The target is the minor tail protein of an unclassified Caudoviricetes virus, possibly a single domain of it.

Target sequence: MTAPTPPADAQWGIQWEVFIQPDGRPGPPQQPEYTQPYPVSYDDNGQPIPLTEDQQTANAAAYAQYLSLLEQWREDITAYDAQTAALISDDANWRTTVFSAADEATARTMYPIIKQGNEGNPQTRNFILVWALPVNWTAAPE

Starting minibinder sequence: QSSEEITYEPIHETIDEVVEDKYGNEYYKREFIIRFIAYDEDGNEIPELNQTVVVGGSYYYYYRR

Predicted structure:
């Protein structure tokens, strides 16, 4: 079927879909941070003060715990991202939006820039150049 | 007539919002935008024709201190 020819007074825009997360969904799990219990300090001559064996052991234990928490976080963020992918695959979670352009020439200039600028963004899809008949409001009967 | 001589320079930007979940954890929510700067044929900016397009496509990521 041939698309209809836009009239001279058509309104022009760019349409796409945006992913909308369900209300109340928790954010992703927080990445753990590492703070070394006994950082290196320096004497009055600028020389590093050697850590004691107990301090070195404490630093190593804290780092091992950090790595364990980081591994748990990697599992948790992976599960979170899989849940996000499942939500993205559900068309009910998408909303259509239109950016209204000033005229056809502006729409045709902006459309490829908007579309190409969002390649690889998984939370946007289906960019298309659109036009519509202008809206003319008529007074309602009393 | 003057619309044929107008060019648009796109500027791709992000806006990060701090959002909070039900547990009080803070995250960045990233929005993608494109600012279009309009110029006449002589290269002079026409600020009244500048436009900002909010594309959406938010990403959540952890707030880092």
């Amino acid at each position: 079927m041939t698309a209809p020819t836009p009239p001279a007074d058509a309104q022009w825009g760019i349409q796409w879909e945006v992913f909308i997360q369900p209300d109340g969904r928790p954010g992703p799990p927080q990445q753990p941070e590492y703070t070394q219990p006994y950082p290196v300090s320096y004497d009055d001559n600028g020389q590093p003060i050697p850590l004691t064996e107990d301090q070195q052991t404490a630093n190593a234990a804290a780092y091992a715990q950090y790595l364990s928490l980081l591994e748990q976080w990697r599992e948790d963020i992976t599960a979170y991202d899989a849940q996000t992918a499942a939500l993205i695959s559900d068309d009910a979670n998408w909303r259509t939006t239109v950016f209204s352009a000033a005229d056809e020439a502006t729409a045709r200039t902006m459309y490829p820039i908007i579309k190409q600028g969002n390649e690889g963004n998984p939370q946007t899809r289906n960019f298309i150049l659109v036009w519509a008949l202008p809206v003319n409001w008529t007074a309602a009967p009393e | 007539q003057s619309s044929e001589e107008i060019t648009y320079e796109p500027i791709h930007e992000t806006i990060d919002e701090v959002v909070e979940d039900k547990y009080g954890n803070e995250y960045y929510k990233r929005e993608f935008i494109i600012r279009f700067i309009a110029y006449d044929e002589d290269g002079n900016e026409i600020p009244e024709l500048n436009q900002t397009v909010v594309v959406g496509g938010s990403y959540y990521y952890y707030y880092r201190r």

All structures and binding effects described here are computed estimates, which only experiments could confirm.

The first candidate carries H12->T on the binder's first strand, where the histidine grazes target I113 and G117. Computed binding goes down, and the starting design remains the current lead. Threonine makes no lasting contact, and binder Y27 loses its hydrogen bond to the backbone of target P28. The shorter side chain probably cannot reach the target helix.

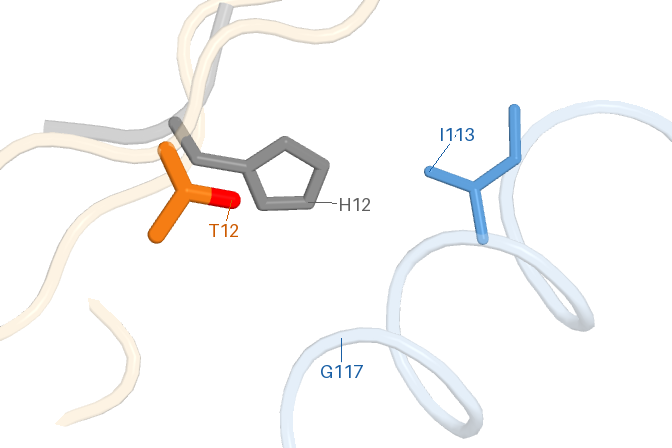
H12->T beside target I113 and G117, with the old side chain in gray, the new one in orange and target residues in blue. Only one of the repeated predictions is pictured each time, with dashes for its possible hydrogen bonds; some don't hold up in repeat predictions, and the text doesn't count them.

The next candidate combines N25->T on the second strand with Y61->V in the binder's C-terminal loop. The original residues lightly touch target Q30 and P28, respectively. By the score, the pair is level with the current lead, and it is not kept. T25 rests against target Q30 and binder Y60 gains contact with target P26 and G27, while V61 has no steady partner, so small gains and losses may cancel.

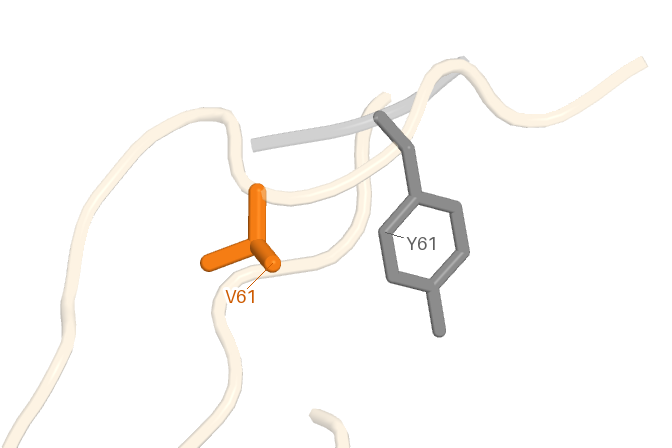
Y61->V, with the old binder laid onto the new pose and no target residue near enough to draw.

E5->D alters a loop residue with no stable target contact, and it comes with V55->I on the third strand. V55 forms a backbone hydrogen bond to target W16 and lies against W16, N118 and F127. Together the mutations are predicted to boost binding, and both enter the current lead. I55 retains the hydrogen bond and the packing with W16 and N118, though not F127, while binder Y27 loses its hold on target P28. Isoleucine may fill the space beside W16 more snugly, but the contacts show no clear gain and neither mutation is tested alone.

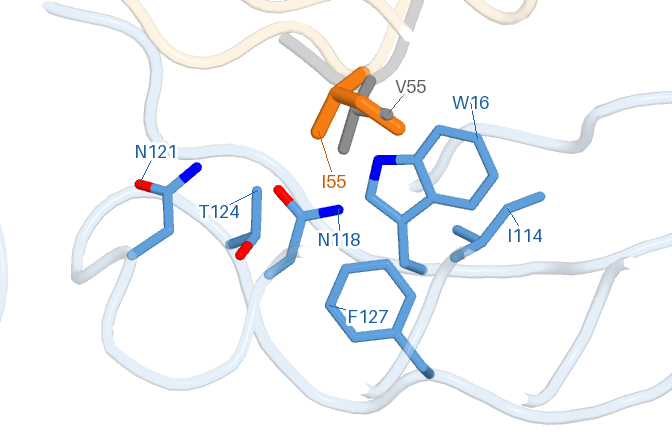
V55->I among target W16, I114, N118 and F127.

On the second strand, F32->K replaces a ring that only brushes target N121. Expected affinity is essentially unchanged, and F32 stays. The lysine donates a hydrogen bond to the backbone of target G117, which may do little more than replace a bond to water.

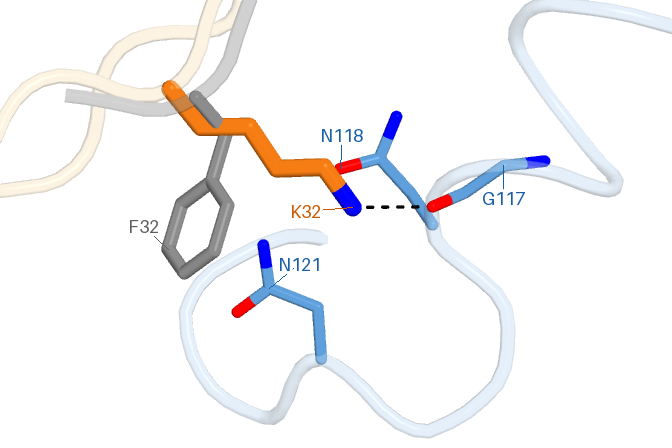
F32->K near target G117, N118 and N121.

E4->D shortens an acidic residue in the N-terminal loop that has no regular partner on the target. Computed binding holds steady, and the mutation is left behind. D4 just reaches target A105, binder Y27 regains contact with target P28, and binder Q51 loses contact with target M110. This end of the binder appears to contribute little.

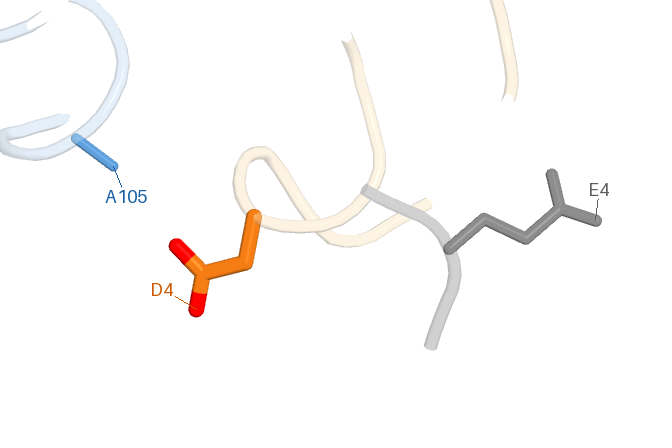
E4->D near target A105, with the old binder superposed on the new pose.

Another candidate joins I34->V on the second strand with I55->F on the third. I34 sits against target I114, while I55 contacts target W16 and N118. The pair is inferior by the score and is dropped. V34 merely skims target I113. F55 touches target W16, I114, N118 and F127, but its backbone hydrogen bond is gone, as are the contacts of binder V53 with target I114 and binder Q51 with target M110. Despite some gains elsewhere, the ring may displace the third strand while the smaller valine leaves a gap.

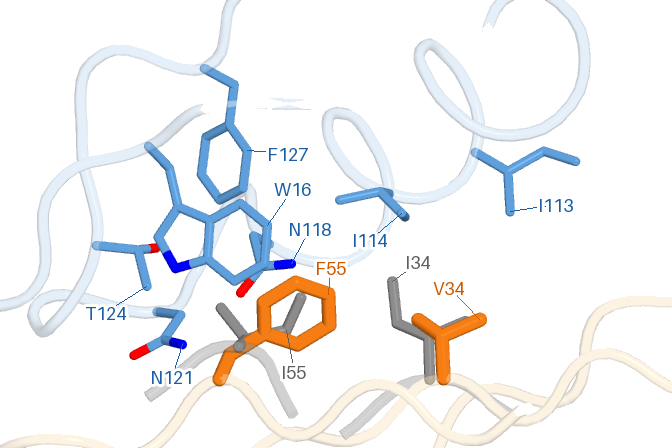
I55->F and I34->V with target W16, I113, I114, N118 and F127.

In the C-terminal loop, S58->Y changes a residue that forms a backbone hydrogen bond with target Q123. No appreciable change in binding is predicted, so serine remains. Tyrosine makes the same bond and adds no contact, consistent with an interaction that depends on the main chain in this pose.

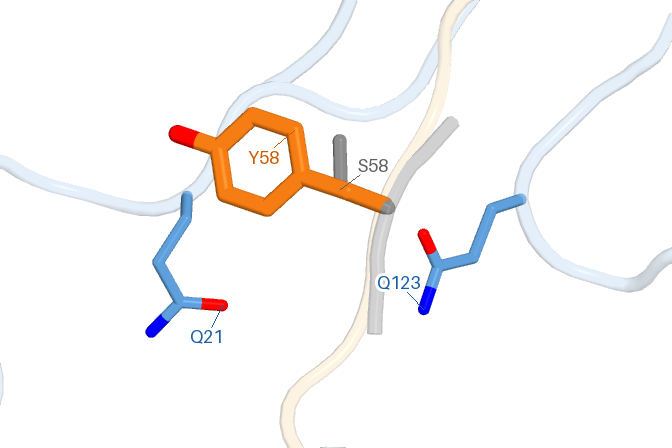
S58->Y beside target Q21 and Q123.

I55->W is next paired with the loop mutation Y62->H. I55 lies against target W16 and N118, with a backbone bond to the former, and Y62 leans on target Q30. Computed binding goes down sharply, and the current lead stands. The binder cannot be placed reliably, so its new contacts are unknown. Tryptophan may be too bulky for position 55, as phenylalanine may have been, although the histidine could share responsibility.

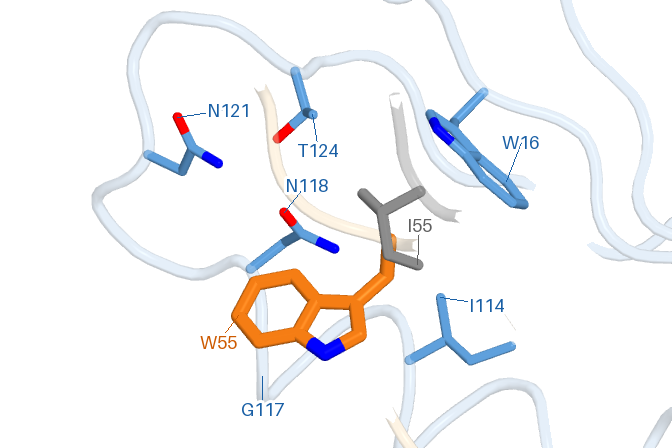
I55->W with target W16, I114, N118 and T124.

P10->I on the first strand is combined with R64->Q near the C-terminus. P10 contacts target I113, and R64 lies against target E33 in a salt bridge. These mutations are expected to reduce affinity, and neither is retained. I10 still meets I113, but Q64 only grazes target Q30, and binder Y8 comes away from target M110. Losing the charge pair is a plausible cause, as is a disturbance of the first strand.

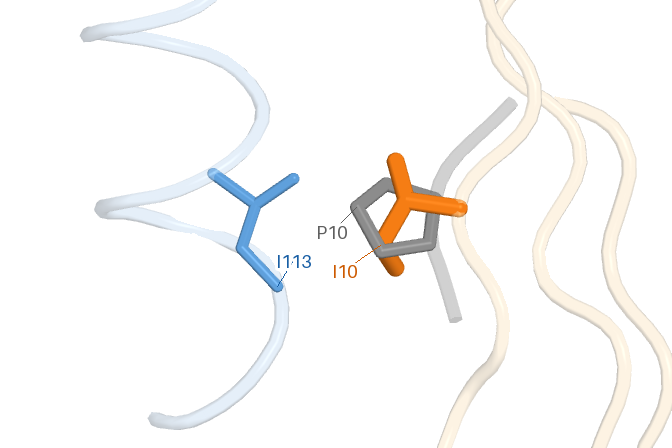
P10->I next to target I113.

Q51->L acts on the third strand, where glutamine rests against target F99 and M110. This single mutation is predicted to diminish binding, and Q51 is kept. Leucine holds on to M110 but loses F99. Although it is more hydrophobic, its shorter, branched side chain seems less able to span the two residues.

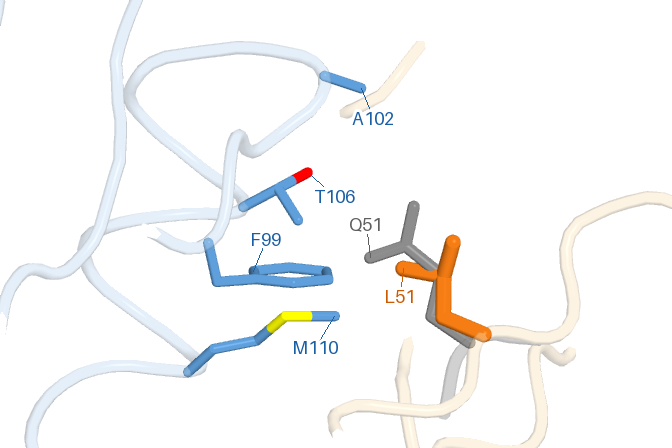
Q51->L among target F99, A102, T106 and M110.

Just beyond the third strand, G56->P replaces a glycine in faint contact with target V18. Computed binding goes up markedly, and this candidate becomes the current lead. The binder shifts on the target, and the P56 backbone accepts a hydrogen bond from target Q123. Binder D21 and N25 both gain hydrogen bonds to the backbone of target G27, while binder I55 gives up its backbone bond to target W16 and its contact with N118. Proline restricts a backbone that glycine leaves flexible, and it probably steers the loop into an arrangement that suits the target better.

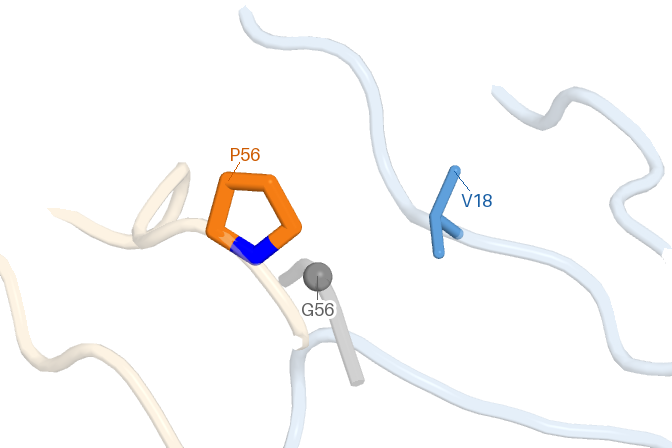
G56->P beside target V18.

The following candidate carries P10->M and Q51->Y. In the shifted pose, P10 still touches target I113, while Q51 contacts target F99 and M110 and also bonds to the backbone of S100. The combination is far inferior by the score and is discarded. No dependable bound arrangement emerges, so contacts cannot explain the result. Both positions also change in earlier unfavorable candidates, which suggests limited tolerance without showing which matters more here.

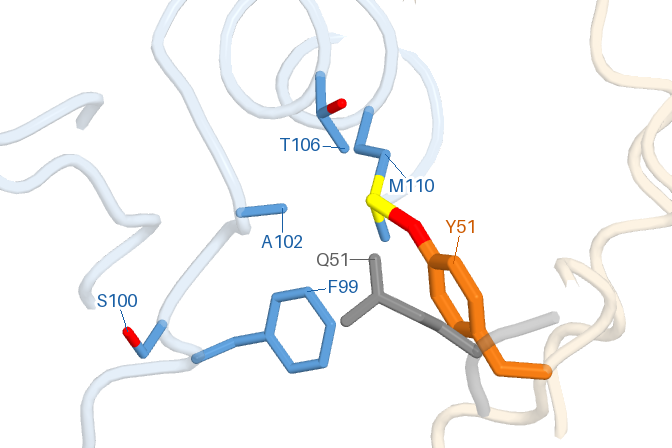
Q51->Y with target F99, S100, T106 and M110.

R30->Y changes a second-strand residue whose backbone is hydrogen-bonded to target Q123. The mutation is expected to reduce affinity greatly, so arginine stays. Y30 has no persistent target contact, and binder D21, Y23 and E26 lose their respective interactions with target G27, P26 and Q30. Although the original bond uses the main chain, the arginine side chain may help position this whole region.

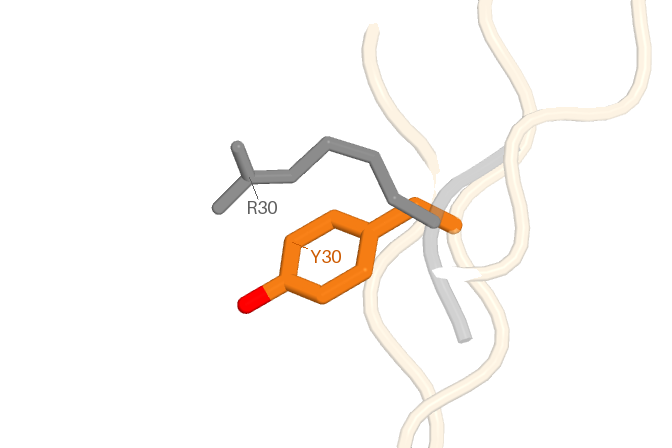
R30->Y, with no target residue close enough to be shown.

N25->D is then tried with P56->F. N25 lies against target G27 and P28 and bonds to the G27 backbone, while P56 has its backbone bond to target Q123. A large fall in computed binding follows, and the current lead is unchanged. D25 only brushes target Q30, F56 settles against target V18, and binder R30 and Q51 lose their bonds to target Q123 and S100. Aspartate lacks the amide that lets asparagine donate a hydrogen bond, and phenylalanine removes the proline's constraint, so either could account for the loss.

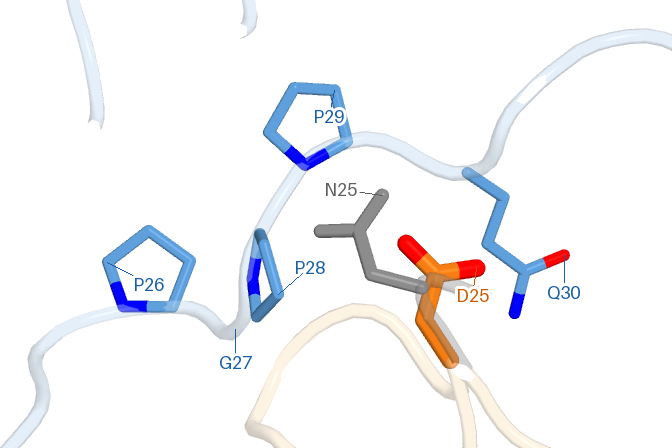
N25->D along target P26, G27, P28, P29 and Q30.

Two tyrosines change in the candidate bearing Y27->L and Y59->F. On the second strand, Y27 covers target G27 and P28; in the loop, Y59 contacts target T84, I88, P122 and Q123, with a backbone bond to the last. The pair is predicted to diminish binding substantially and is not adopted. L27 keeps only a light touch on its partners, and binder D21 and N25 lose their bonds to target G27. F59 exchanges target T84 for F19 and loses its backbone bond. A flat ring likely suits the glycine-proline surface better than leucine does, though the missing hydroxyl at position 59 may also matter.

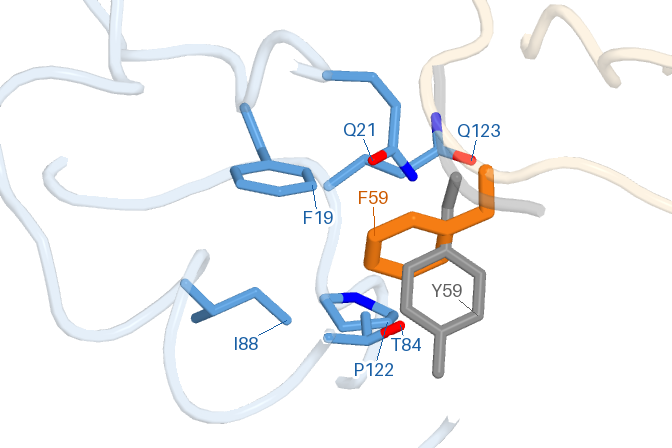
Y59->F among target F19, T84, I88, P122 and Q123.

S58->T and Y59->W modify neighboring loop residues. S58 now touches target F19, bonds to its backbone, and makes main-chain bonds to target Q21 and Q123, while Y59 occupies the site around target I88 and P122. Computed binding goes down, and both mutations are set aside. W59 keeps the tyrosine's packing partners and adds F19, but neither new residue retains its backbone bond to Q123. Binder N25 and E26 also lose their bonds to target G27 and Q30. The added bulk may push the loop out of its hydrogen-bonding position.

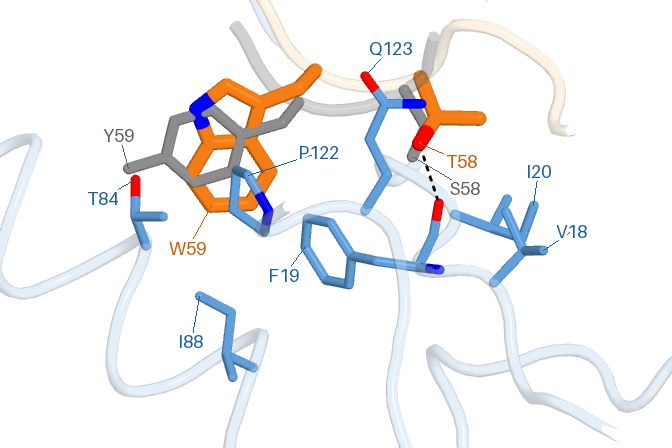
Y59->W and S58->T with target F19, T84, I88, P122 and Q123.

On the third strand, V53->I is paired with I55->V. V53 contacts target W16, F99 and I114, and I55 contacts target W16 and T124. The candidate is comparable to the current lead by the score and does not replace it. I53 keeps the same partners, V55 keeps only T124, and binder Q51 loses its bond to target S100. In this pose the strand appears to tolerate an exchange of similar branched side chains, perhaps because one grows as the other shrinks.

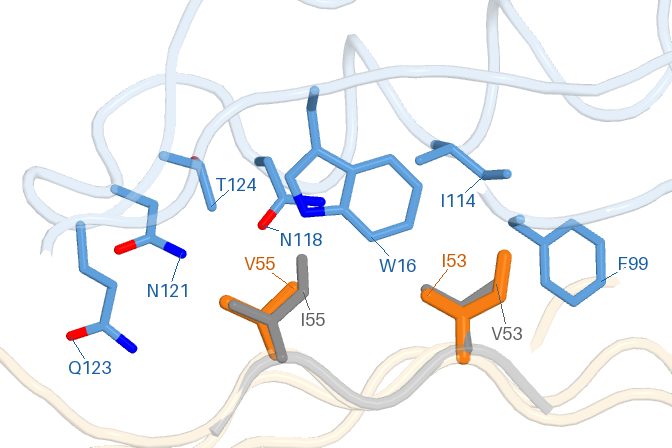
I55->V and V53->I near target W16, F99, I114 and T124.

The best design overall carries E5->D, V55->I and G56->P. It is predicted to bind far better than the starting design, and its interface is modelled with confidence.

Final sequence: QSSEDITYEPIHETIDEVVEDKYGNEYYKREFIIRFIAYDEDGNEIPELNQTVVIPGSYYYYYRR

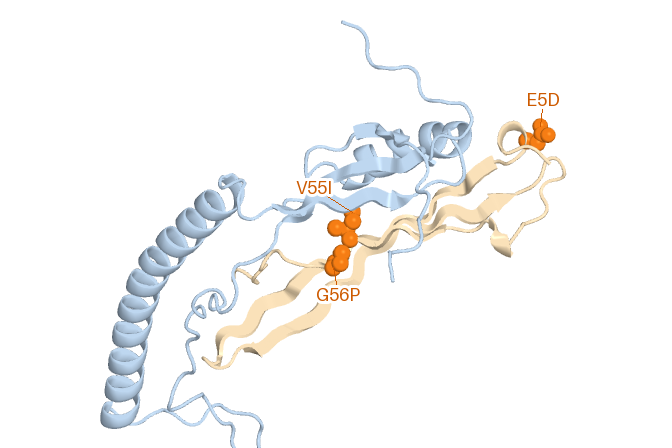
The whole final complex, with the target in pale blue, the binder in pale orange and side chains that differ from the start as orange spheres.

Against this target, the predictions favor a binder that combines fitted hydrophobic packing with well-placed backbone hydrogen bonds. Binder Y8, P10, I34 and F36 cover the target helix bearing M110, I113 and I114, while binder V53 and I55 meet target W16. Valine or isoleucine suits binder positions 53 and 55, and glutamine is preferred at 51, where it both packs and donates a hydrogen bond. The clearest single gain comes from proline at 56, in a pose where the backbones of binder R30, P56, S58 and Y59 all engage target Q123. Along the target's P26 to Q30 loop, the favored binder offers an amide at 25 and aromatic rings at 23 and 27, and a C-terminal arginine pairs with target E33.

The predictions disfavor threonine at binder position 12, tyrosine at 30 and leucine at 51. With less certainty, because the mutations come in pairs, they also argue against aromatic residues at 55, a smaller side chain at 34, a negative charge at 25 and replacement of Y27 or Y59. Extra bulk brings no predicted benefit in the candidates where it comes at the cost of backbone hydrogen bonds.